# Designing a minibinder against a Nevskiaceae DUF4334 protein

The target was a DUF4334 domain-containing protein from Nevskiaceae: MTTVDANDLPALSGIRSAQALFAGLSPPASLSGCWRAEFVGPGWLRRLAPLGMRVSPLYGWRGKRFDAEGQGLNLVRRRGRIQGLIPMSQEARASRLDGRPVLASRYAAAAPWLLRGVADEFRQLRPDCLLGLMTIDRPGLRGLALPFLLHRVADESSLA

The starting design was a 79-residue minibinder: MSSDDDTEEVERLLREALESGSSESFVEALEELASGGGPFSPDVRFLFRLFAAAFERAGDVDPSDMREFFEDLIDVLRR

Computed backbone of the complex, before any changes:
């Protein structure tokens, strides 16, 4: 099943409206699993985010995978294959946006400099779908919270 | 982050580019904002460069996307 129906929800077509939707959701029990990413939000974000990823360490990005211990990898497609790279950790914490619970993914200090200060905050949108907000804890960028979806998939080979 | 005066400069440059109706003018405005002579931090300037590169790679961008980006960017800068 495609994720086109989630993109038709009015709340997912804007940054502030997606943030308002996020505020009413609860954190997932775990980030464990394999997830296909989908860019949502206003038209400019949905069209430009894939192009922006092409000039970043996450070129070919398709999603994320987390193990049962909360250790994750970004999943990228390179030469027709899925590779896991750029580790991140699950963290239960208060949201930087509203102070209420989220599960976040955060990058280690050794991560590429482009990802320093980046944390994705997740809440449960549907049983197999998370709403994420990408945040950046850097001077001048703390007002940024960009939406995307994670759709659970059975295994990462389906992302190739 | 930027002051209200800095945000007004961003708004002026990008609004002028929007009124031209071309994505080339919009890219040029973003690149000017990214220049080292401006008031923005290196991180914010890098973001402007990233957006400029994305718009340039997209080519002929719908004017409504440029306007919506402009409004969202100003909103972020004023927070």
């Amino acid at each position: 099943m495609t994720t086109v129906d989630a993109n038709d929800l009015p709340a997912l077509s804007g940054i502030r409206s997606a943030q308002a939707l996020f505020a009413g959701l609860s954190p997932p029990a775990s980030l464990s699993g394999c997830w296909r990413a989908e860019f949502v939000g206003p038209g400019w974000l949905r069209r430009l985010a894939p192009l922006g990823m092409r000039v970043s360490p996450l070129y070919g990005w398709r999603g994320k995978r987390f193990d049962a211990e909360g250790q994750g990898l970004n999943l990228v497609r390179r030469r027709g294959r899925i590779q896991g790279l750029i580790p991140m950790s699950q963290e239960a914490r208060a949201s930087r946006l509203d102070g209420r619970p989220v599960l976040a993914s955060r990058y280690a200090a050794a991560a590429p400099w482009l990802l320093r200060g980046v944390a994705d905050e997740f809440r449960q949108l549907r049983p197999d779908c998370l709403l994420g907000l990408m945040t950046i804890d850097r001077p001048g960028l703390r007002g940024l919270a960009l939406p995307f979806l994670l759709h659970r998939v059975a295994d990462e080979s389906s992302l190739a | 982050m930027s002051s209200d005066d800095d945000t007004e400069e961003v708004e002026r440059l990008l609004r002028e580019a929007l009124e031209s109706g071309s994505s080339e003018s919009f890219v040029e405005a973003l690149e000017e904002l990214a220049s080292g002579g401006g008031p923005f931090s290196p991180d914010v300037r890098f973001l402007f460069r990233l957006f400029a590169a994305a718009f340039e790679r997209a080519g002929d961008v719908d004017p409504s996307d440029m306007r919506e980006f402009f409004e969202d960017l100003i909103d972020v800068l004023r927070r």

The site combined a largely hydrophobic helical stretch of the target (W44, L48, L51), a second patch at W113 and L114, and a loop running from R138 to L144. Target arginines R16, R47 and R54 added positive charge. The binder met this surface mainly with its third and fourth helices.

All structures and outcomes here were computed, and no affinity was measured. Each mutant was built from the best design so far, called the incumbent, and compared with it.

## Mutant 1

R57→D, D65→S, E68→R and F69→L together ranked far worse than the starting design. No reliable binding mode emerged. An aspartate at binder position 57 could in principle have relieved repulsion from target R54. However, the other edits all altered residues touching target W44, and serine could not reproduce the salt bridge from binder D65 to target R47.

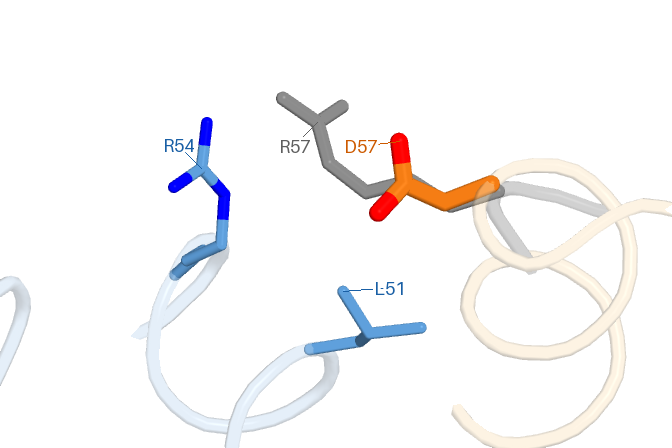
R57→D near target L51 and R54, with the mutant laid onto the earlier pose; close-ups show old side chains in gray, new ones in orange and target residues in blue. Throughout, dashed lines are the polar contacts of just the one model drawn; the text follows the consensus of the predictions, so the two can differ.

## Mutant 2

With D43→L, F46→W, F55→I and E68→A, predicted affinity was much lower, and the binder's placement became uncertain. Leucine removed the charge that had paired with target R138. The phenylalanines had rested against target W113 and L114 (F46) and L48 (F55), so several separate parts of the interface were changed at once.

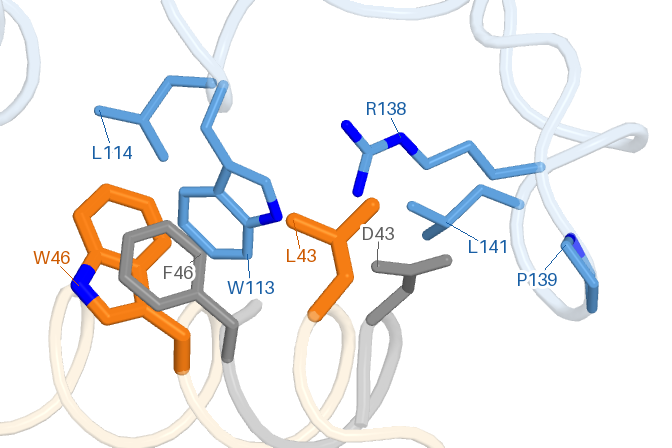
D43→L and F46→W beside target W113, L114, R138, P139 and L141.

## Mutant 3

The combination S41→T, V44→T, D65→L and M66→K ranked better and became the incumbent. Binder D65 had formed a salt bridge with target R47 and a hydrogen bond to the backbone of target W44. Leucine gave up both but lay against target G43, W44 and R47, a plausible fit because tryptophan and the arginine stem offer nonpolar surface.

New hydrogen bonds joined the binder's A58 backbone to target R47 and binder E68 to the target W44 backbone, while binder R57 left target L51. Binder T44 only grazed the loop that valine had leaned on, T41 remained peripheral, and K66 made no lasting contact. The gain could not be assigned to one edit.

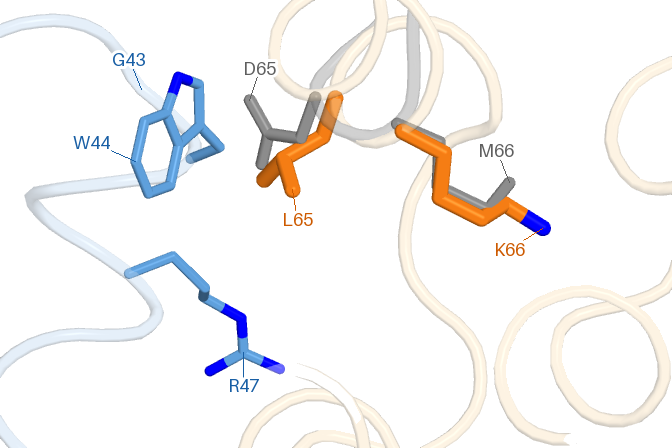
D65→L and M66→K, shown with target G43, W44 and R47.

## Mutant 4

L47→F, L65→D and V76→L lowered predicted affinity sharply, leaving no dependable model of the complex. Binder L47 had fitted against target L141 and L144, where a rigid ring may have been too bulky. Position 65 reverted to its original aspartate, and leucine enlarged the side chain facing target G143 and L144.

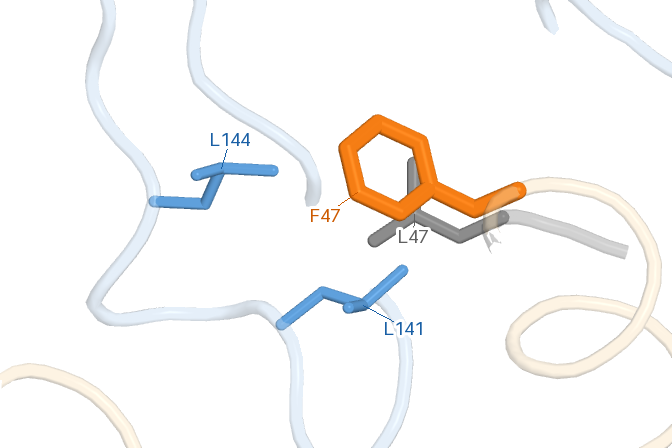
L47→F beside target L141 and L144, with the mutant laid onto the earlier pose.

## Mutant 5

The mutant carrying R57→Q, V61→N and D75→E ranked far worse. Its docking was uncertain, although the edits looked mild. Glutamine removed a positive charge near target R54, binder V61 had only brushed target R47, and glutamate kept the charge that paired with target R16. The earlier contacts did not explain so large a drop.

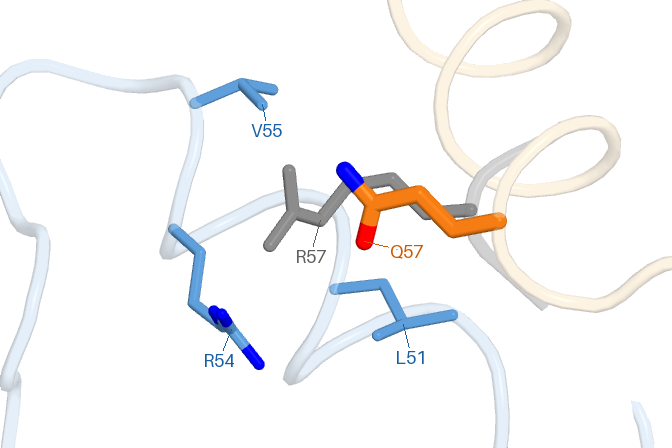
R57→Q near target L51, R54 and V55.

## Mutant 6

F46→W, V61→A and L65→P gave a much lower predicted affinity. Binder W46 still met target W113 and L114, but A61 lost its faint contact and P65 no longer reached target G43. Binder E68 and D72 also lost packing against target P42 and W44, respectively, despite gains elsewhere at target L141 and L51. Proline lacks a backbone amide hydrogen and may have disturbed the fourth helix, which carried those weakened contacts.

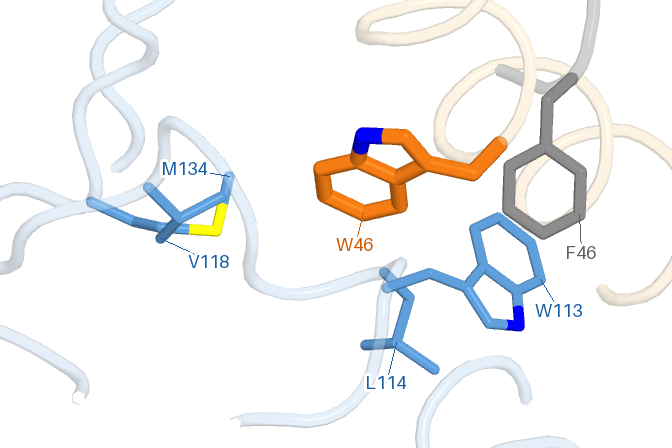
F46→W among target W113, L114, V118 and M134.

## Mutant 7

After T41→V, L50→P, F55→W and L77→A, the design ranked far worse and had no well-defined position on the target. Of the replaced residues, only F55 had made a firm contact, with target L48. Tryptophan may have crowded that spot, and a proline inside the third helix could have bent a principal binding element.

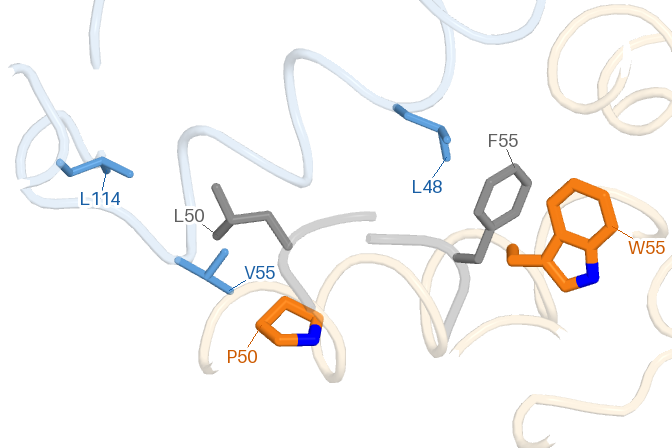
F55→W and L50→P near target L48, V55 and L114, with the mutant laid onto the earlier pose.

## Mutant 8

Predicted affinity fell steeply with T41→S, F69→R, D75→T and R79→L. No trustworthy complex was obtained. Arginine put a charge where binder F69 had lain against target W44. The edits at 75 and 79 removed the groups that had formed a salt bridge with target R16 and a hydrogen bond with target Q19.

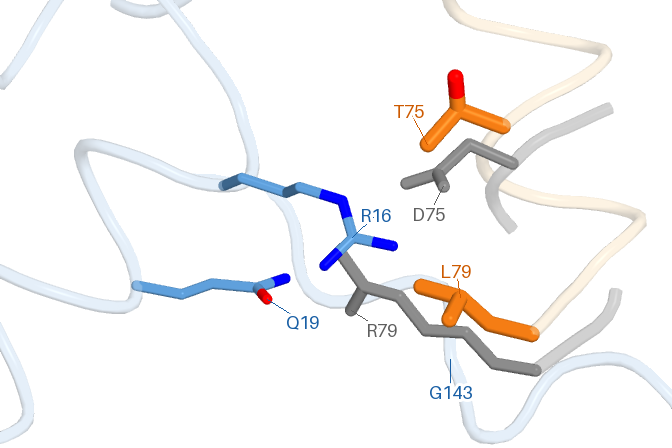
R79→L and D75→T near target R16, Q19 and G143, with the mutant laid onto the earlier pose.

## Mutant 9

S2→T, V61→E and F69→V ranked far worse, with the binding mode unresolved. Binder S2 had no persistent contact, and V61 only skimmed target R47. Suspicion therefore fell on position 69, where valine offered target W44 less surface than phenylalanine and was also less suited to a helix.

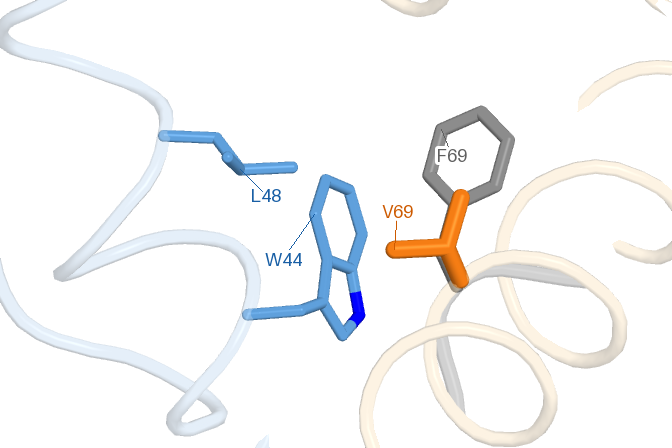
F69→V beside target W44 and L48.

## Mutant 10

For D43→S, L47→Q, R57→H and D75→Q, predicted affinity was far lower. Binder S43 lost the salt bridge to target R138, and Q75 kept a hydrogen bond to target R16 without the charge pairing. Binder Q47 touched target I136 instead of L141 and L144, while H57 met target L51.

Hydrogen bonds from binder A58 and R79 also disappeared. New nonpolar contacts with target V55, L141 and L144 apparently did not compensate for these losses.

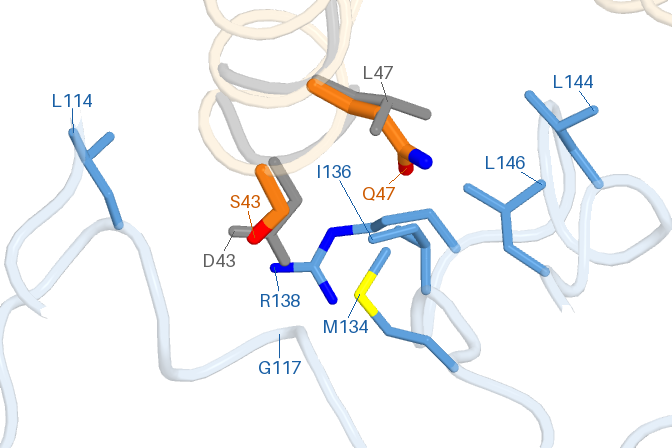
D43→S and L47→Q near target I136, R138 and L144, with the old binder laid onto the new pose.

## Mutant 11

The edits F55→V, F69→L and D72→H ranked far worse. The binder could not be placed with confidence. Smaller aliphatic groups replaced the rings that had covered target L48 and W44, and histidine replaced the aspartate that had touched target I15 and hydrogen-bonded to W44. Hydrophobicity alone may not have been enough without a matching shape.

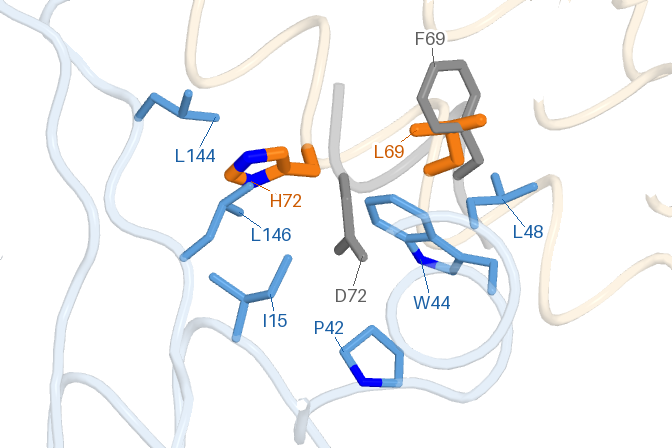
D72→H and F69→L near target I15, P42, W44 and L48.

## Mutant 12

F46→K, F51→K and F69→T produced a large drop in predicted affinity and no settled binding geometry. Binder F46 had contacted target W113 and L114, while F51 and F69 had both met target W44. Charged or polar replacements probably covered these hydrophobic surfaces poorly, and lysine also added positive charge to an arginine-rich site.

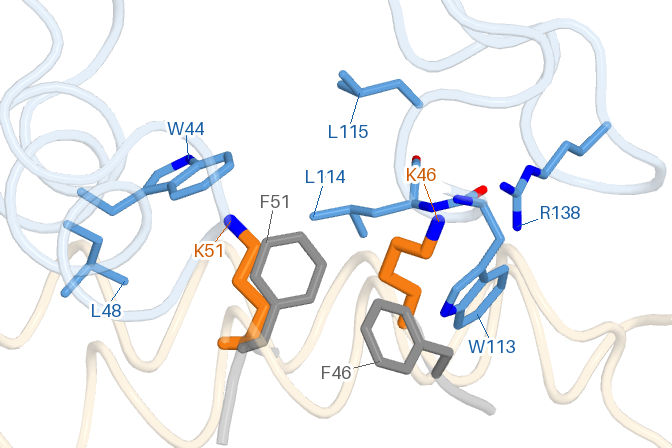
F51→K and F46→K near target W44, L48, W113 and L114, with the mutant laid onto the earlier pose.

## Mutant 13

With D43→E, A54→L and E68→L, predicted affinity was essentially unchanged, so the incumbent stayed. Binder L54 reached beyond target L48 to L51 and G52, and binder F51 gained contact with target L48. Binder E43 spread across target R138, P139 and L141 but lost the salt bridge. L68 gave up glutamate's hydrogen bonds to the target G43 and W44 backbone, and binder L65 left target R47. Added packing may have offset the lost polar bonds.

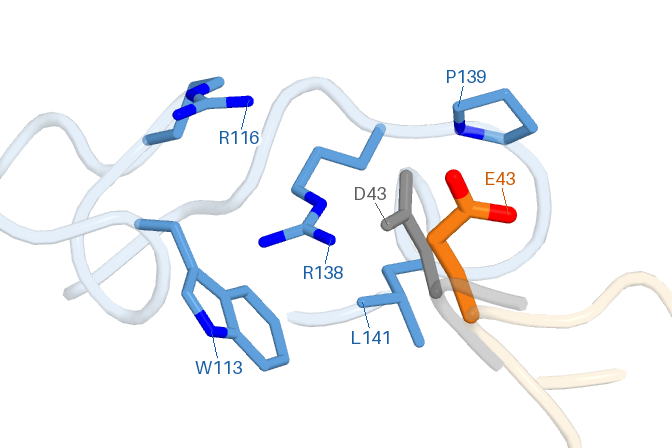
D43→E near target R138, P139 and L141.

## Mutant 14

T44→I, L47→T, F51→Q and E68→D ranked far worse, and the modelled arrangement was unreliable. Polar residues replaced binder L47, which had met target L141 and L144, and F51, which had met target W44. Aspartate kept the charge at 68 but may have been too short to reach the target backbone. Binder T44 had been only a marginal contact.

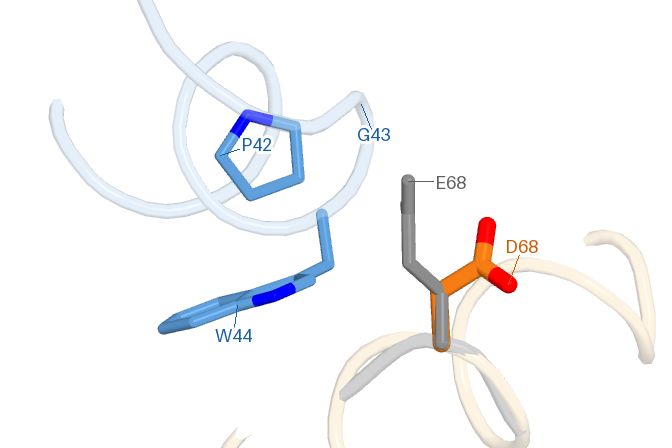
E68→D beside target P42, G43 and W44.

## Mutant 15

Predicted affinity was much lower for L50→V, A54→Y and F69→Q. No convincing docked structure resulted. Tyrosine may have overfilled the space beside target L48, while glutamine removed the ring facing target W44. Binder L50 had made only a glancing contact with target L114.

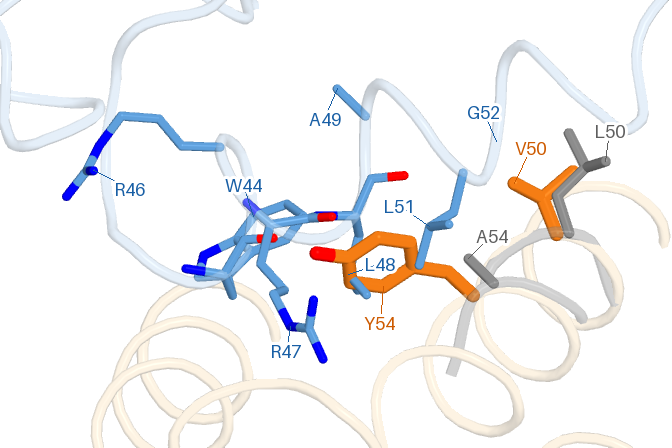
A54→Y and L50→V near target L48, L51 and G52, with the mutant laid onto the earlier pose.

## Mutant 16

F51→I, A54→L and V76→L raised predicted affinity, and all were carried into the new incumbent. Binder position 51 switched from target W44 to L48, and L54 again covered target L48, L51 and G52. These aliphatic side chains plausibly meshed with the target's leucines, while glycine left room for extra bulk. Binder L76 kept valine's partners, target G143 and L144.

Binder T41 gained packing and a hydrogen bond to the backbone at target P139, and D43 reached target L141. Binder D72 lost packing against target W44 but kept its hydrogen bond. No edit was isolated, although the result showed that L76, also present in mutant 4, could be accommodated.

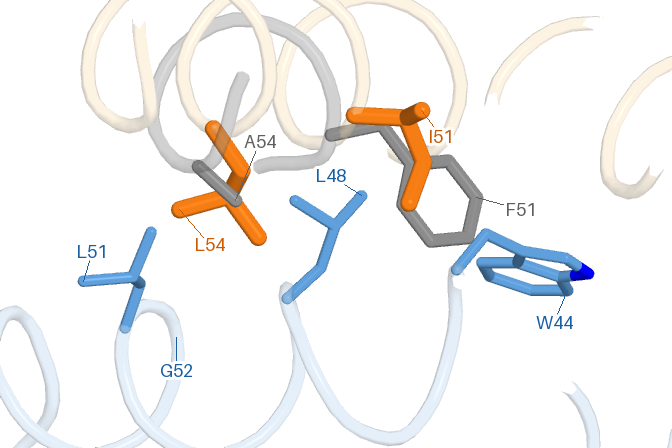
A54→L and F51→I beside target W44, L48, L51 and G52.

## Mutant 17

The set R57→Q, F69→I and D72→E ranked far worse than the new incumbent. Its placement was doubtful. Isoleucine removed the ring against target W44, and the longer glutamate may have misaligned the hydrogen bond to that same residue. Once again, removing the positive charge near target R54 did not rescue the mutant.

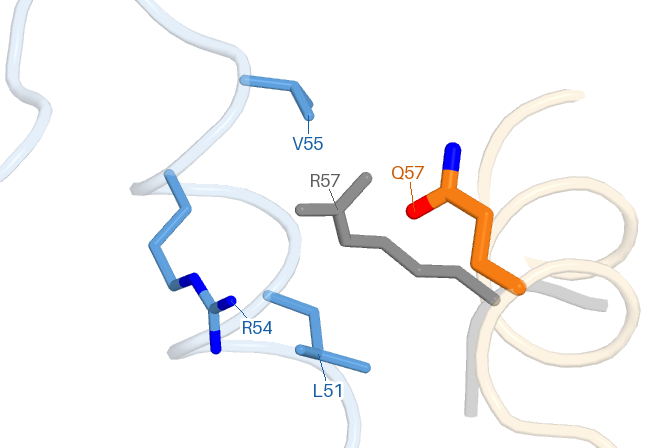
R57→Q near target L51, R54 and V55, with the mutant laid onto the earlier pose.

## Mutant 18

I51→M, V61→F and E68→A lowered predicted affinity. Binder M51 touched target W44 instead of L48, and F61 extended from target R47 to W44 and L48. Binder D72 regained packing on the tryptophan, but L65 lost target R47, and A68 could not supply glutamate's hydrogen bonds to the target backbone. The added contact around target W44 apparently did not make up for these losses.

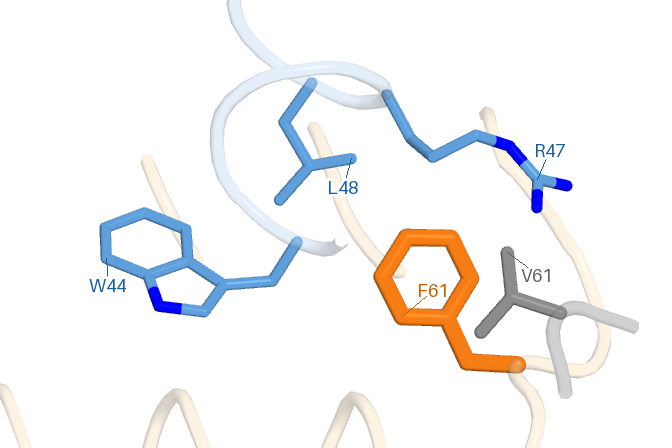
V61→F beside target W44, R47 and L48.

## The best design

Mutant 16 was the overall best, ranking far better than the start with a confidently predicted interface. It carried S41→T, V44→T, F51→I, A54→L, D65→L, M66→K and V76→L.

Its sequence was: MSSDDDTEEVERLLREALESGSSESFVEALEELASGGGPFTPDTRFLFRLIAALFERAGDVDPSLKREFFEDLIDLLRR

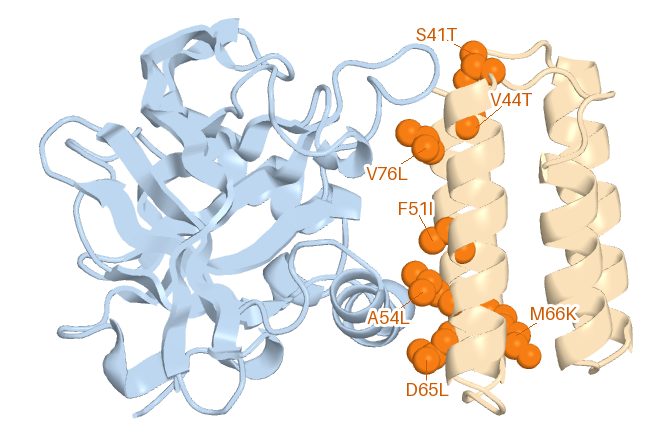
The final complex, with the target in pale blue, the binder in pale orange and side chains that differ from the start as orange spheres.

## What the target wants from a binder

Because edits always came in groups, the preferences at single positions remained inferences. The predictions favored broad nonpolar cover of the target's W44–G52 stretch: aliphatic residues at binder positions 51, 54 and 65, and phenylalanines at 55 and 69. Every mutant that replaced F69 ranked far worse, even those with hydrophobic substitutes. Binder F46 suited target W113 and L114, while leucines at 47 and 76 suited the target's L141–L144 loop.

Around this core, the predictions favored well-placed polar groups. Binder D43 and D75 paired with target R138 and R16, D72 hydrogen-bonded to target W44, and R79 to target Q19. Binder T41, T44 and E68 bonded to the target backbone, although D43 and E68 were replaced without net loss in a mutant that also gained L54.

The predictions disfavored prolines in the binding helices, polar or charged replacements at 46, 47, 51 and 69, and resizing of L47 or F55. Charge pairing alone was a poor guide: an improved design gave up the salt bridge at 65, and no mutant that replaced binder R57 ranked better, despite that residue's closeness to target R54.